# Mutational analysis of a minibinder against a Wolinella succinogenes lipoprotein

The surface covered by the binder spans helices, strands and an extended loop of a lipoprotein from Wolinella succinogenes, and mixes aromatic and aliphatic side chains with charged ones. The binder has 67 residues, and its first helix supplies most of the contacts. Nothing here has been tested at the bench: structures and effects on binding are all model predictions.

Target sequence: MIKGAMAGAVVMMLAGCQLYNEALKPDRQEERYIQATRKGEILNGLKTEAVIVATRLNEFDPEQFKSSEGEYFFIDIYISDDAREPKDRGLNNPLYSLRLSNGSEPIEIKRVEREELLKRNITFASRWGEYFLVKFEPQERRYLDRIKLELMHKNLGVTVLDYGFRNIKAE

Starting binder: QDARAIFIRFRIRRLKKLLRWLKNEDDDDDDDDDDDDDDDDDEEEFFKMMDGMDPEEAYAEWLSYFR

Predicted starting complex, target first:
């Protein structure tokens, strides 16, 4: 017998073509989202001090976010010992900095205010995260092969989000 | 019920709403392009799942889906 989680997957396949078709449709969009999203953690001893989840929007929605205009990220960052003042939380926290591995710094960091999300009935799973849209200048073609985003803490270290090989070059 | 699919579908739906909202701020478009609830069952399942979970555990579960 297949184990519990695997048994569940097997049952879904045996249920027929309709379930298979549903899985294929969500899989395509889900696959793109998962491929475009990476996580990182910065530890303080045994405790997770910061968690970043960053979606590269150029890959998720290439029609709206063109690499010729910049590299765009939607960032969900949670910091357990964050600043007390809301305006200094998340990426605005002076202990943290964000860059691409080639040294490029953001040319724009825009907070997406939680109150604005709530007013528009746009909610996310994390109630404690801070949300940002981040733009970097367009990157030279040789760097598009290996987009890596780094979150650095002044004292605790760095986490690297590796978005892997770009299909733009794989002609 | 697959918790991973529920989390991912919900996050994608909300991200798309956010991106559409931000696009409308730039272009002075109508803010209600298509509010039909054809995926409301996914949202209902998500909120039911979250109501039964500790928020920190829910966050850890969601994080486990990403590299």
């Amino acid at each position: 017998m297949i184990k519990g989680a695997m048994a569940g997957a097997v049952v879904m396949m045996l249920a027929g073509c309709q379930l298979y078709n549903e899985a294929l449709k969500p899989d395509r969009q889900e696959e793109r989202y998962i491929q475009a999203t990476r996580k990182g953690e910065i530890l303080n001893g045994l405790k997770t001090e910061a968690v970043i989840v960053a979606t590269r929007l150029n890959e998720f929605d290439p029609e709206q976010f063109k690499s010729s205009e910049g590299e765009y990220f939607f960032i969900d960052i949670y910091i357990s010992d964050d600043a007390r003042e809301p305006k200094d939380r998340g990426l605005n926290n002076p202990l943290y900095s964000l860059r691409l591995s080639n040294g490029s710094e953001p040319i724009e960091i825009k907070r997406v205010e939680r109150e604005e999300l709530l007013k528009r009935n746009i909610t996310f799973a994390s109630r404690w995260g801070e949300y940002f849209l981040v733009k970097f200048e367009p990157q030279e073609r040789r760097y598009l092969d290996r987009i890596k985003l780094e979150l650095m803490h002044k004292n605790l270290g760095v986490t690297v989000l590796d978005y892997g090989f770009r299909n733009i070059k794989a002609e | 019920q697959d918790a991973r699919a529920i989390f991912i579908r919900f996050r994608i739906r909300r991200l798309k709403k956010l991106l559409r909202w931000l696009k409308n701020e730039d272009d002075d478009d109508d803010d209600d392009d298509d509010d039909d609830d054809d995926d409301d069952d996914d949202e209902e399942e998500f909120f039911k799942m979250m109501d039964g979970m500790d928020p920190e555990e829910a966050y850890a579960e969601w994080l486990s889906y990403f590299r």

Each round mutates the template, the best design so far, and is judged against it. All mutations are in the binder.

## Round 1: L15F/R67Q

The predicted binding outlook for L15F/R67Q is strongly negative. In the template, L15 rests against target Y33, F60 and F74, while the terminal R67 forms a backbone hydrogen bond with target K39. The variant cannot be placed reliably. Glutamine would remove a like charge near target R38, so crowding by the phenylalanine ring is the more plausible culprit, though the mutations are not separated.

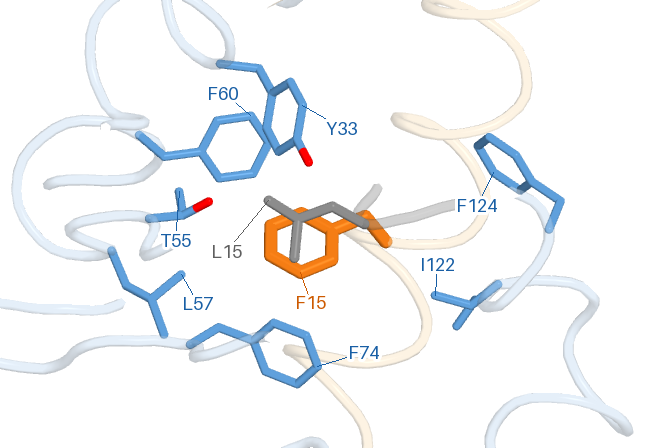
L15F beside target Y33, F60 and F74, with the old side chain in gray, the new one in orange and target residues in blue. In every panel, a dashed line is a polar contact in that particular model; a bond that most other predictions lack is treated as absent in the text.

## Round 2: S64W

Modelled binding after S64W is sharply reduced. S64, in the third helix, only grazes target K39, and with tryptophan no dependable complex emerges. The indole may be too bulky here, although so slight an original contact explains little.

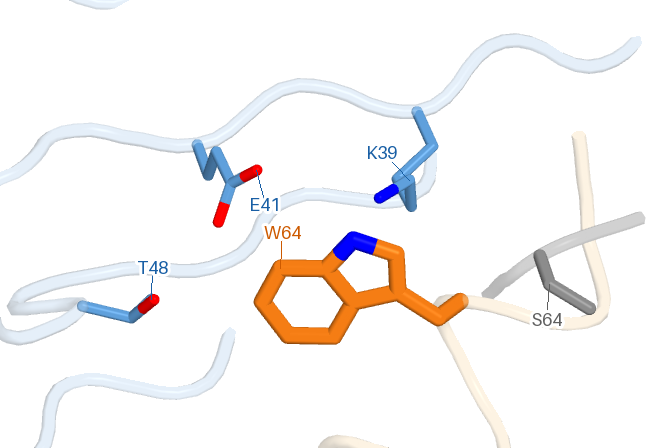
S64W with target K39, E41 and T48.

## Round 3: I8R

Applied to this binder, I8R is predicted to be highly detrimental. I8, early in the first helix, lies against target E30 and Y33. Arginine might in principle pair with the glutamate, yet the variant finds no convincing binding mode, suggesting that nonpolar contact matters more here than complementary charge.

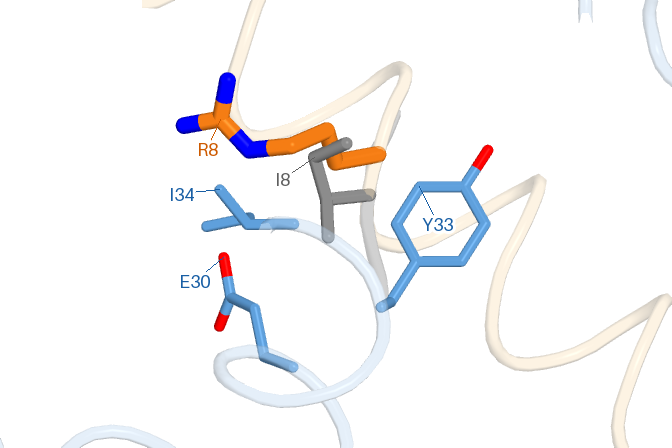
I8R with target E30, Y33 and I34.

## Round 4: R9K/K17E

R9K/K17E comes out a loser for predicted binding. R9 forms a salt bridge with target E30, whereas K9 keeps the charge but holds no lasting contact. Position 17 still touches target I122 after its charge reversal. Small gains elsewhere, including a hydrogen bond from R11 to target Y33, do not compensate. The lost bridge is a likely cause, but K17E may contribute.

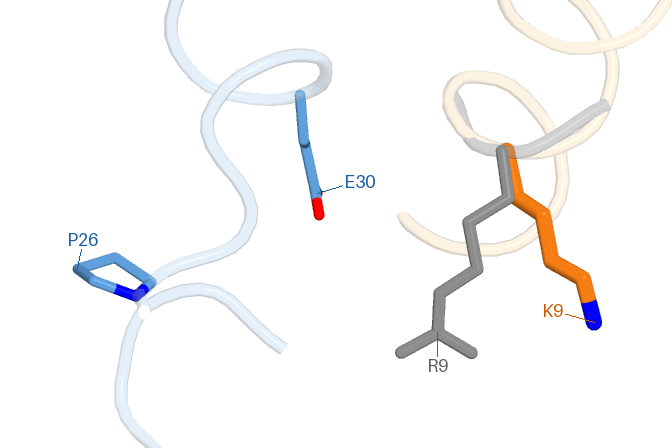
R9K with target P26 and E30.

## Round 5: F47Y

The modelled interaction between the target and the F47Y variant suffers badly. F47, in the second helix, brushes target T123; tyrosine brushes A125 as well, and binder K17 gains a hydrogen bond to the target's N121 backbone. These contacts do not explain why an added hydroxyl costs so much.

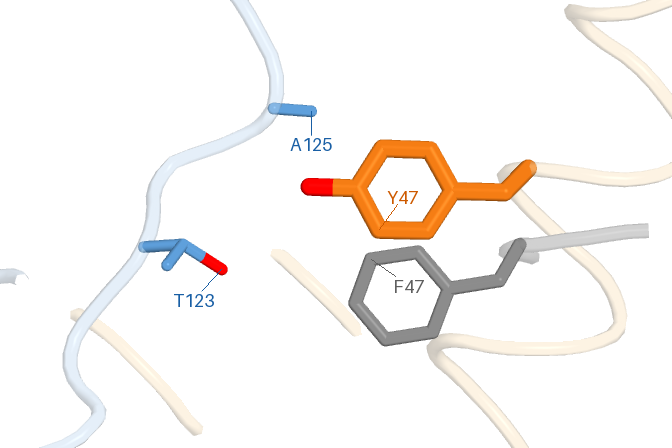
F47Y with target T123 and A125.

## Round 6: L18D/F66Q

For L18D/F66Q, the computed outlook is very poor. L18 contacts target F74, I122 and F124, while F66, in the C-terminal tail, lies among target Y33, T37, K39 and V53. Both mutations put polar groups into largely nonpolar surroundings, and the variant has no trustworthy placement. Either could be responsible.

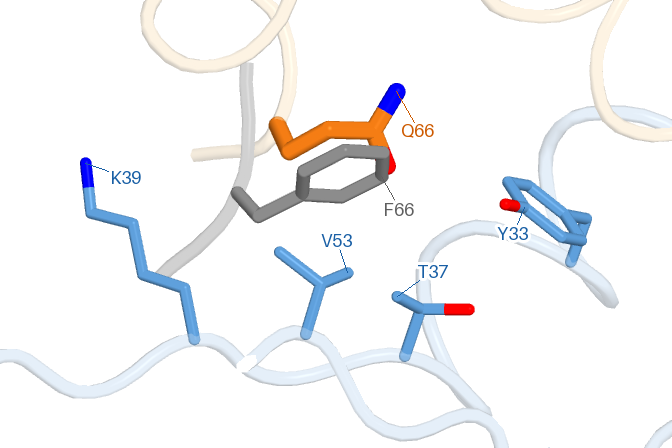
F66Q with target Y33, T37, K39 and V53, the variant laid onto the earlier design's pose.

## Round 7: F10L/L15Q

Binding after F10L/L15Q is tentatively predicted to be reduced. F10 leans on target F124, a contact that the smaller leucine does not sustain. Q15 keeps the leucine's aromatic neighbours and reaches target F124, but brings an amide into a hydrophobic patch, probably at a cost in desolvation. The binder also shifts, losing R9's salt bridge and I12's contact with target F60.

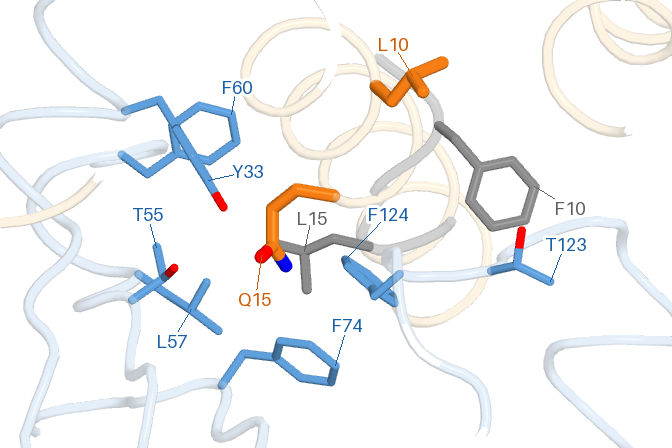
L15Q and F10L with target Y33, F60, F74 and F124.

## Round 8: R11N/K16R

R11N/K16R is predicted to be beneficial for binding. R11 lies against target Y33 and F124 and forms a salt bridge with target D76; the shorter asparagine retains only a light touch on Y33. R16 preserves the lysine's contact with target F60 and adds a hydrogen bond to target Q29. Elsewhere, R14 loses its hydrogen bond to the target's T123 backbone.

The gain may come from the new bond or from removing a long, charged side chain from among aromatic rings. Neither mutation can be credited alone, but the D76 salt bridge appears dispensable. This variant becomes the template.

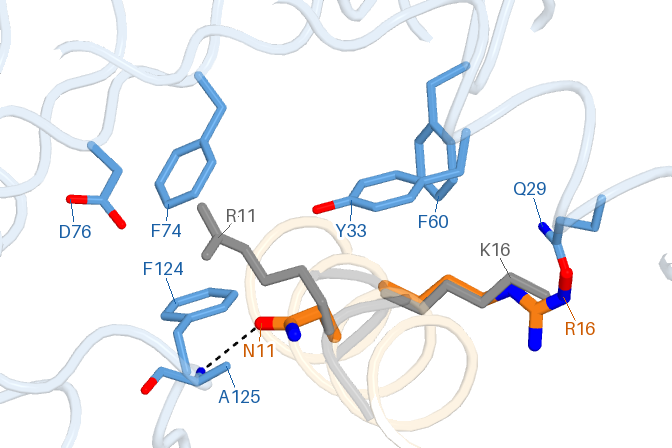
R11N and K16R with target Q29, Y33, F60, D76 and F124.

## Round 9: P55N

P55N can be called neutral for predicted binding. In the third helix, asparagine meets target W128 just as proline does, while F10 and N11 gain contact with target A125. The proline ring seems unnecessary for this contact, but with no advantage the mutation is not retained.

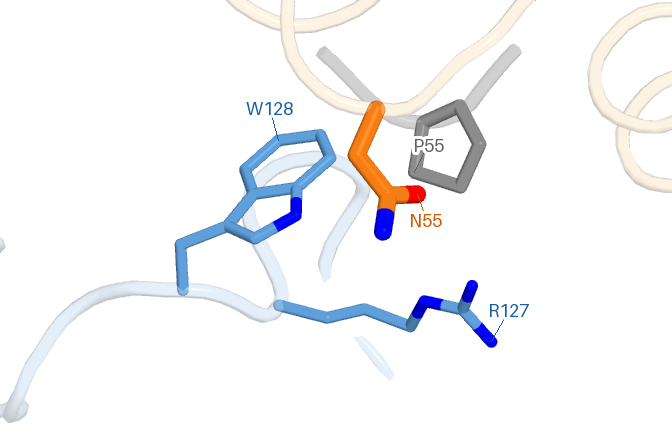
P55N with target R127 and W128.

## Round 10: L15W/W21H

The predicted interaction with the L15W/W21H variant suffers severely. W15 keeps the leucine's partners and extends to target T55, I122 and F124. H21 merely skims target R120, where tryptophan covers both E116 and R120. The binder shifts, separating K17, L18 and L22 from target I122, F74 and L133, respectively. An oversized residue at 15 may displace the helix, consistent with round 1, although the smaller ring at 21 could also be costly.

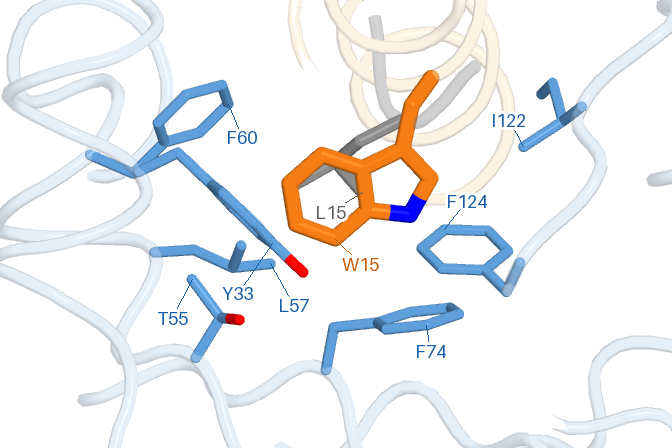
L15W with target Y33, L57, F60, F74 and F124.

## Round 11: R14S

The modelled binding outlook for R14S is positive. In the template, R14 lies against target I122 and F124. Serine gives up I122, keeps F124 and restores the hydrogen bond to the target's T123 backbone that was lost in round 8. A short hydroxyl side chain plausibly suits a close approach to this loop, with less flexibility to surrender than arginine. R14S joins R11N/K16R in the template.

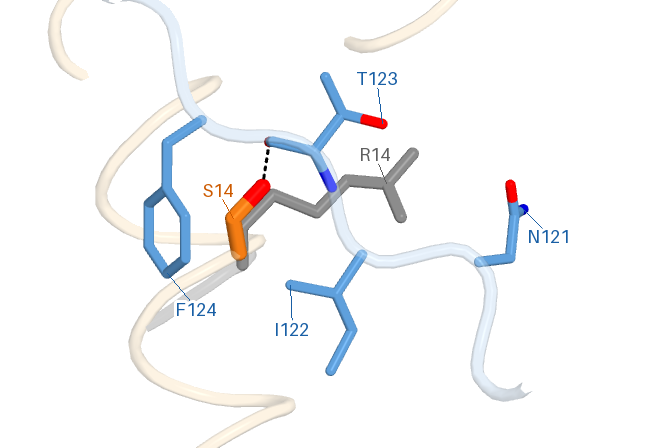
R14S with target N121, I122, T123 and F124.

## Round 12: Y59W

Computed binding after Y59W is essentially unchanged. Y59, in the third helix, contacts target S126 and W128. Tryptophan also reaches target V51 and Y78, while N11 loses its packing against target Y33. There appears to be room for the larger ring but no net reward, so tyrosine stays.

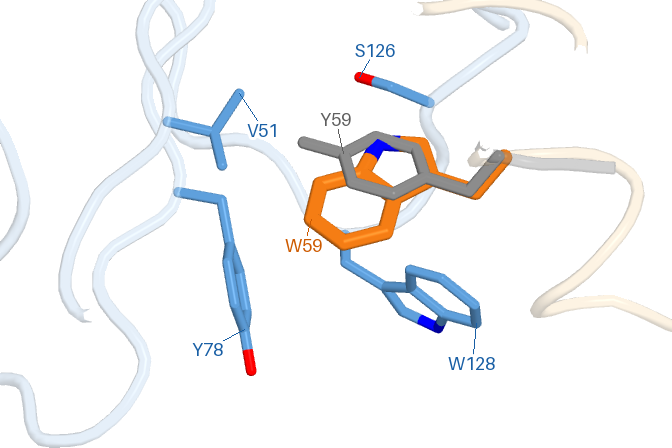
Y59W with target V51, Y78, S126 and W128.

## Round 13: L18P/Y59W

On this template, L18P/Y59W is expected to be highly detrimental. L18 normally meets target F74, and Y59 meets target S126 and W128, but the variant yields no credible complex. Since Y59W alone is neutral, L18P is implicated. Proline lacks a backbone amide hydrogen and probably disrupts the main binding helix.

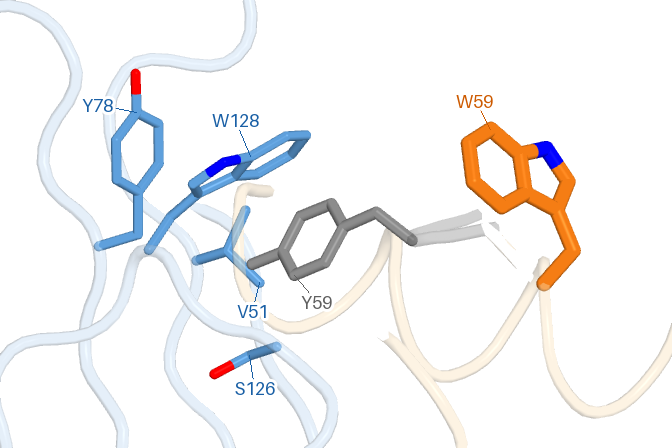
Y59W with target V51, Y78, S126 and W128, the variant laid onto the earlier design's pose.

## Round 14: K17R

In the prediction, K17R is neither a winner nor a loser. Both residues touch target I122 and hydrogen-bond to the target's N121 backbone. Either long, basic side chain seems adequate, and the template keeps lysine.

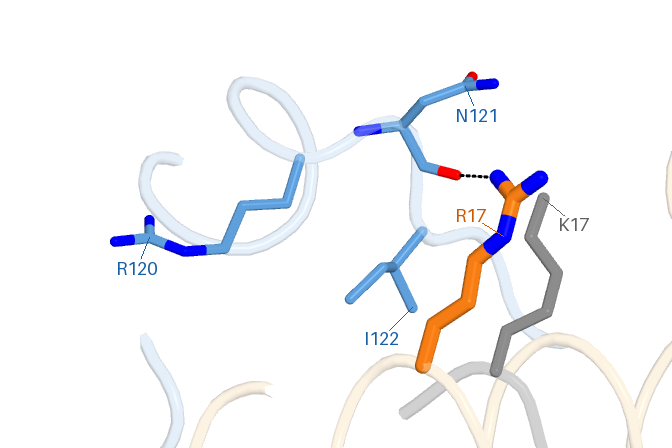
K17R with target R120, N121 and I122.

## Round 15: L18A

The modelled interaction is largely unaffected by L18A. Alanine touches target I122 instead of F74, and W21 gains target L117. Meanwhile K17 loses its hydrogen bond, and L19 loses target F60 and its backbone bond to target Q64. Leucine's bulk thus seems optional. Alanine favours helices whereas aspartate and proline do not, which may help explain rounds 6 and 13. The template is unchanged.

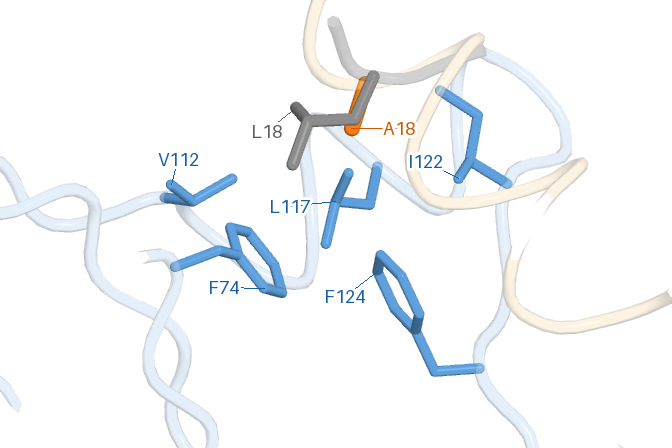
L18A with target F74, L117, I122 and F124.

## Round 16: I12A/W62Y

The predicted outlook for I12A/W62Y is strongly negative. I12 contacts target Q29, E30, Y33 and F60, of which alanine keeps only E30 and Y33. In the third helix, Y62 retains target A125 and S126 but loses the tryptophan's contact with V53. F7 also leaves target A125. Both smaller side chains probably leave hydrophobic surface poorly covered, despite new contacts from L15 and F47.

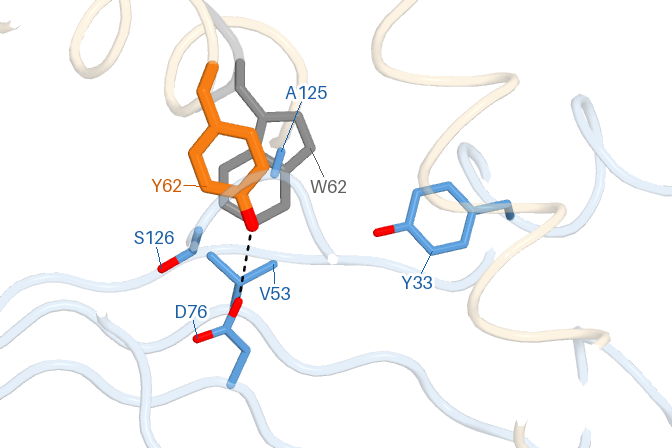
W62Y with target Y33, V53, A125 and S126.

## Round 17: I12A/P55D

Predicted binding after I12A/P55D is reduced. A12 here keeps target Q29 and Y33 but loses E30 and, again, F60. D55 makes only glancing contact with target W128, and R9's salt bridge disappears. The recurring loss points toward I12A, although tolerance of asparagine at 55 does not establish that a charged aspartate is harmless.

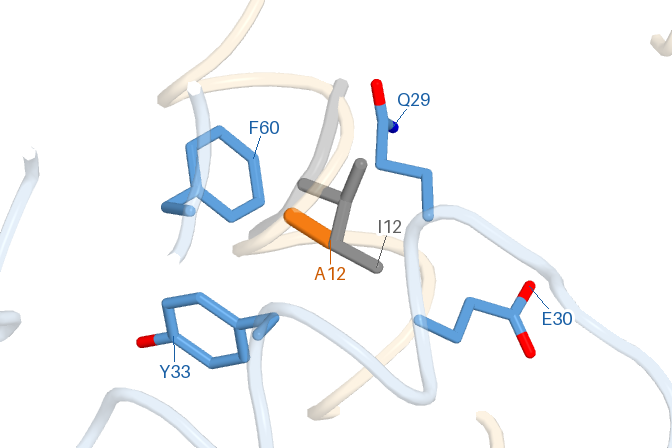
I12A with target Q29, E30, Y33 and F60.

## Round 18: F46L

F46L is predicted to be very damaging to binding. Leucine preserves this second-helix position's contact with target A125, and F47 and M50 gain contacts with the same loop. In the first helix, however, R9 loses its salt bridge and I12 leaves target F60. The phenyl ring may help position the helices relative to one another; its direct contact does not explain the loss.

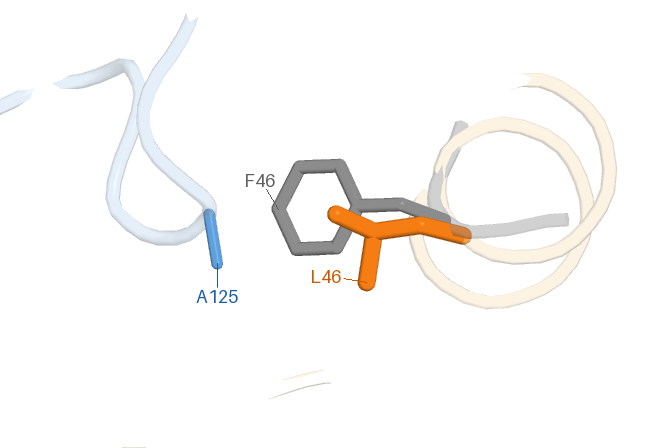
F46L with target A125, the old binder laid onto the new pose.

## The resulting design

The best design is the round 11 template, which carries R11N/R14S/K16R and is predicted to bind better than the starting sequence.

Final binder: QDARAIFIRFNIRSLRKLLRWLKNEDDDDDDDDDDDDDDDDDEEEFFKMMDGMDPEEAYAEWLSYFR

In its confidently modelled interface, N11 hydrogen-bonds to target Y33 and the A125 backbone, and S14 to the T123 backbone. R16 no longer shows its round 8 contacts, leaving its contribution uncertain.

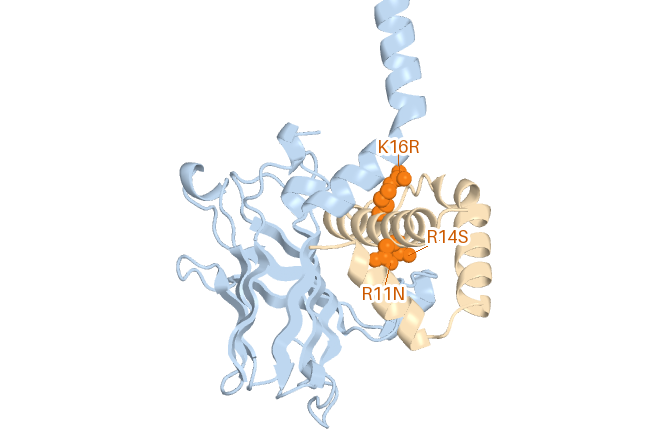
The final complex, with the target in pale blue, the binder in pale orange and side chains that differ from the start as orange spheres.

## What the target favours

The predictions favour an intact helix presenting medium-sized aliphatic side chains, I8, I12 and L15, to the target surface around Y33, F60 and F74. Short polar residues at binder positions 11 and 14 suit the target's T123–A125 loop, and R9 is worth keeping opposite target E30. F46 and F47 are best left as phenylalanine. F10, W21, W62 and F66 supply further aromatic contacts, though their importance is inferred only from paired mutations.

There is latitude for alanine at 18, arginine at 17, asparagine at 55 and tryptophan at 59. The models argue against arginine at 8, tryptophan at 64 and proline at 18, and less conclusively against aromatic or polar residues at 15, alanine at 12 and aspartate at 18. Overall, they favour side chains that fit without displacing the first helix over those that simply add contacts.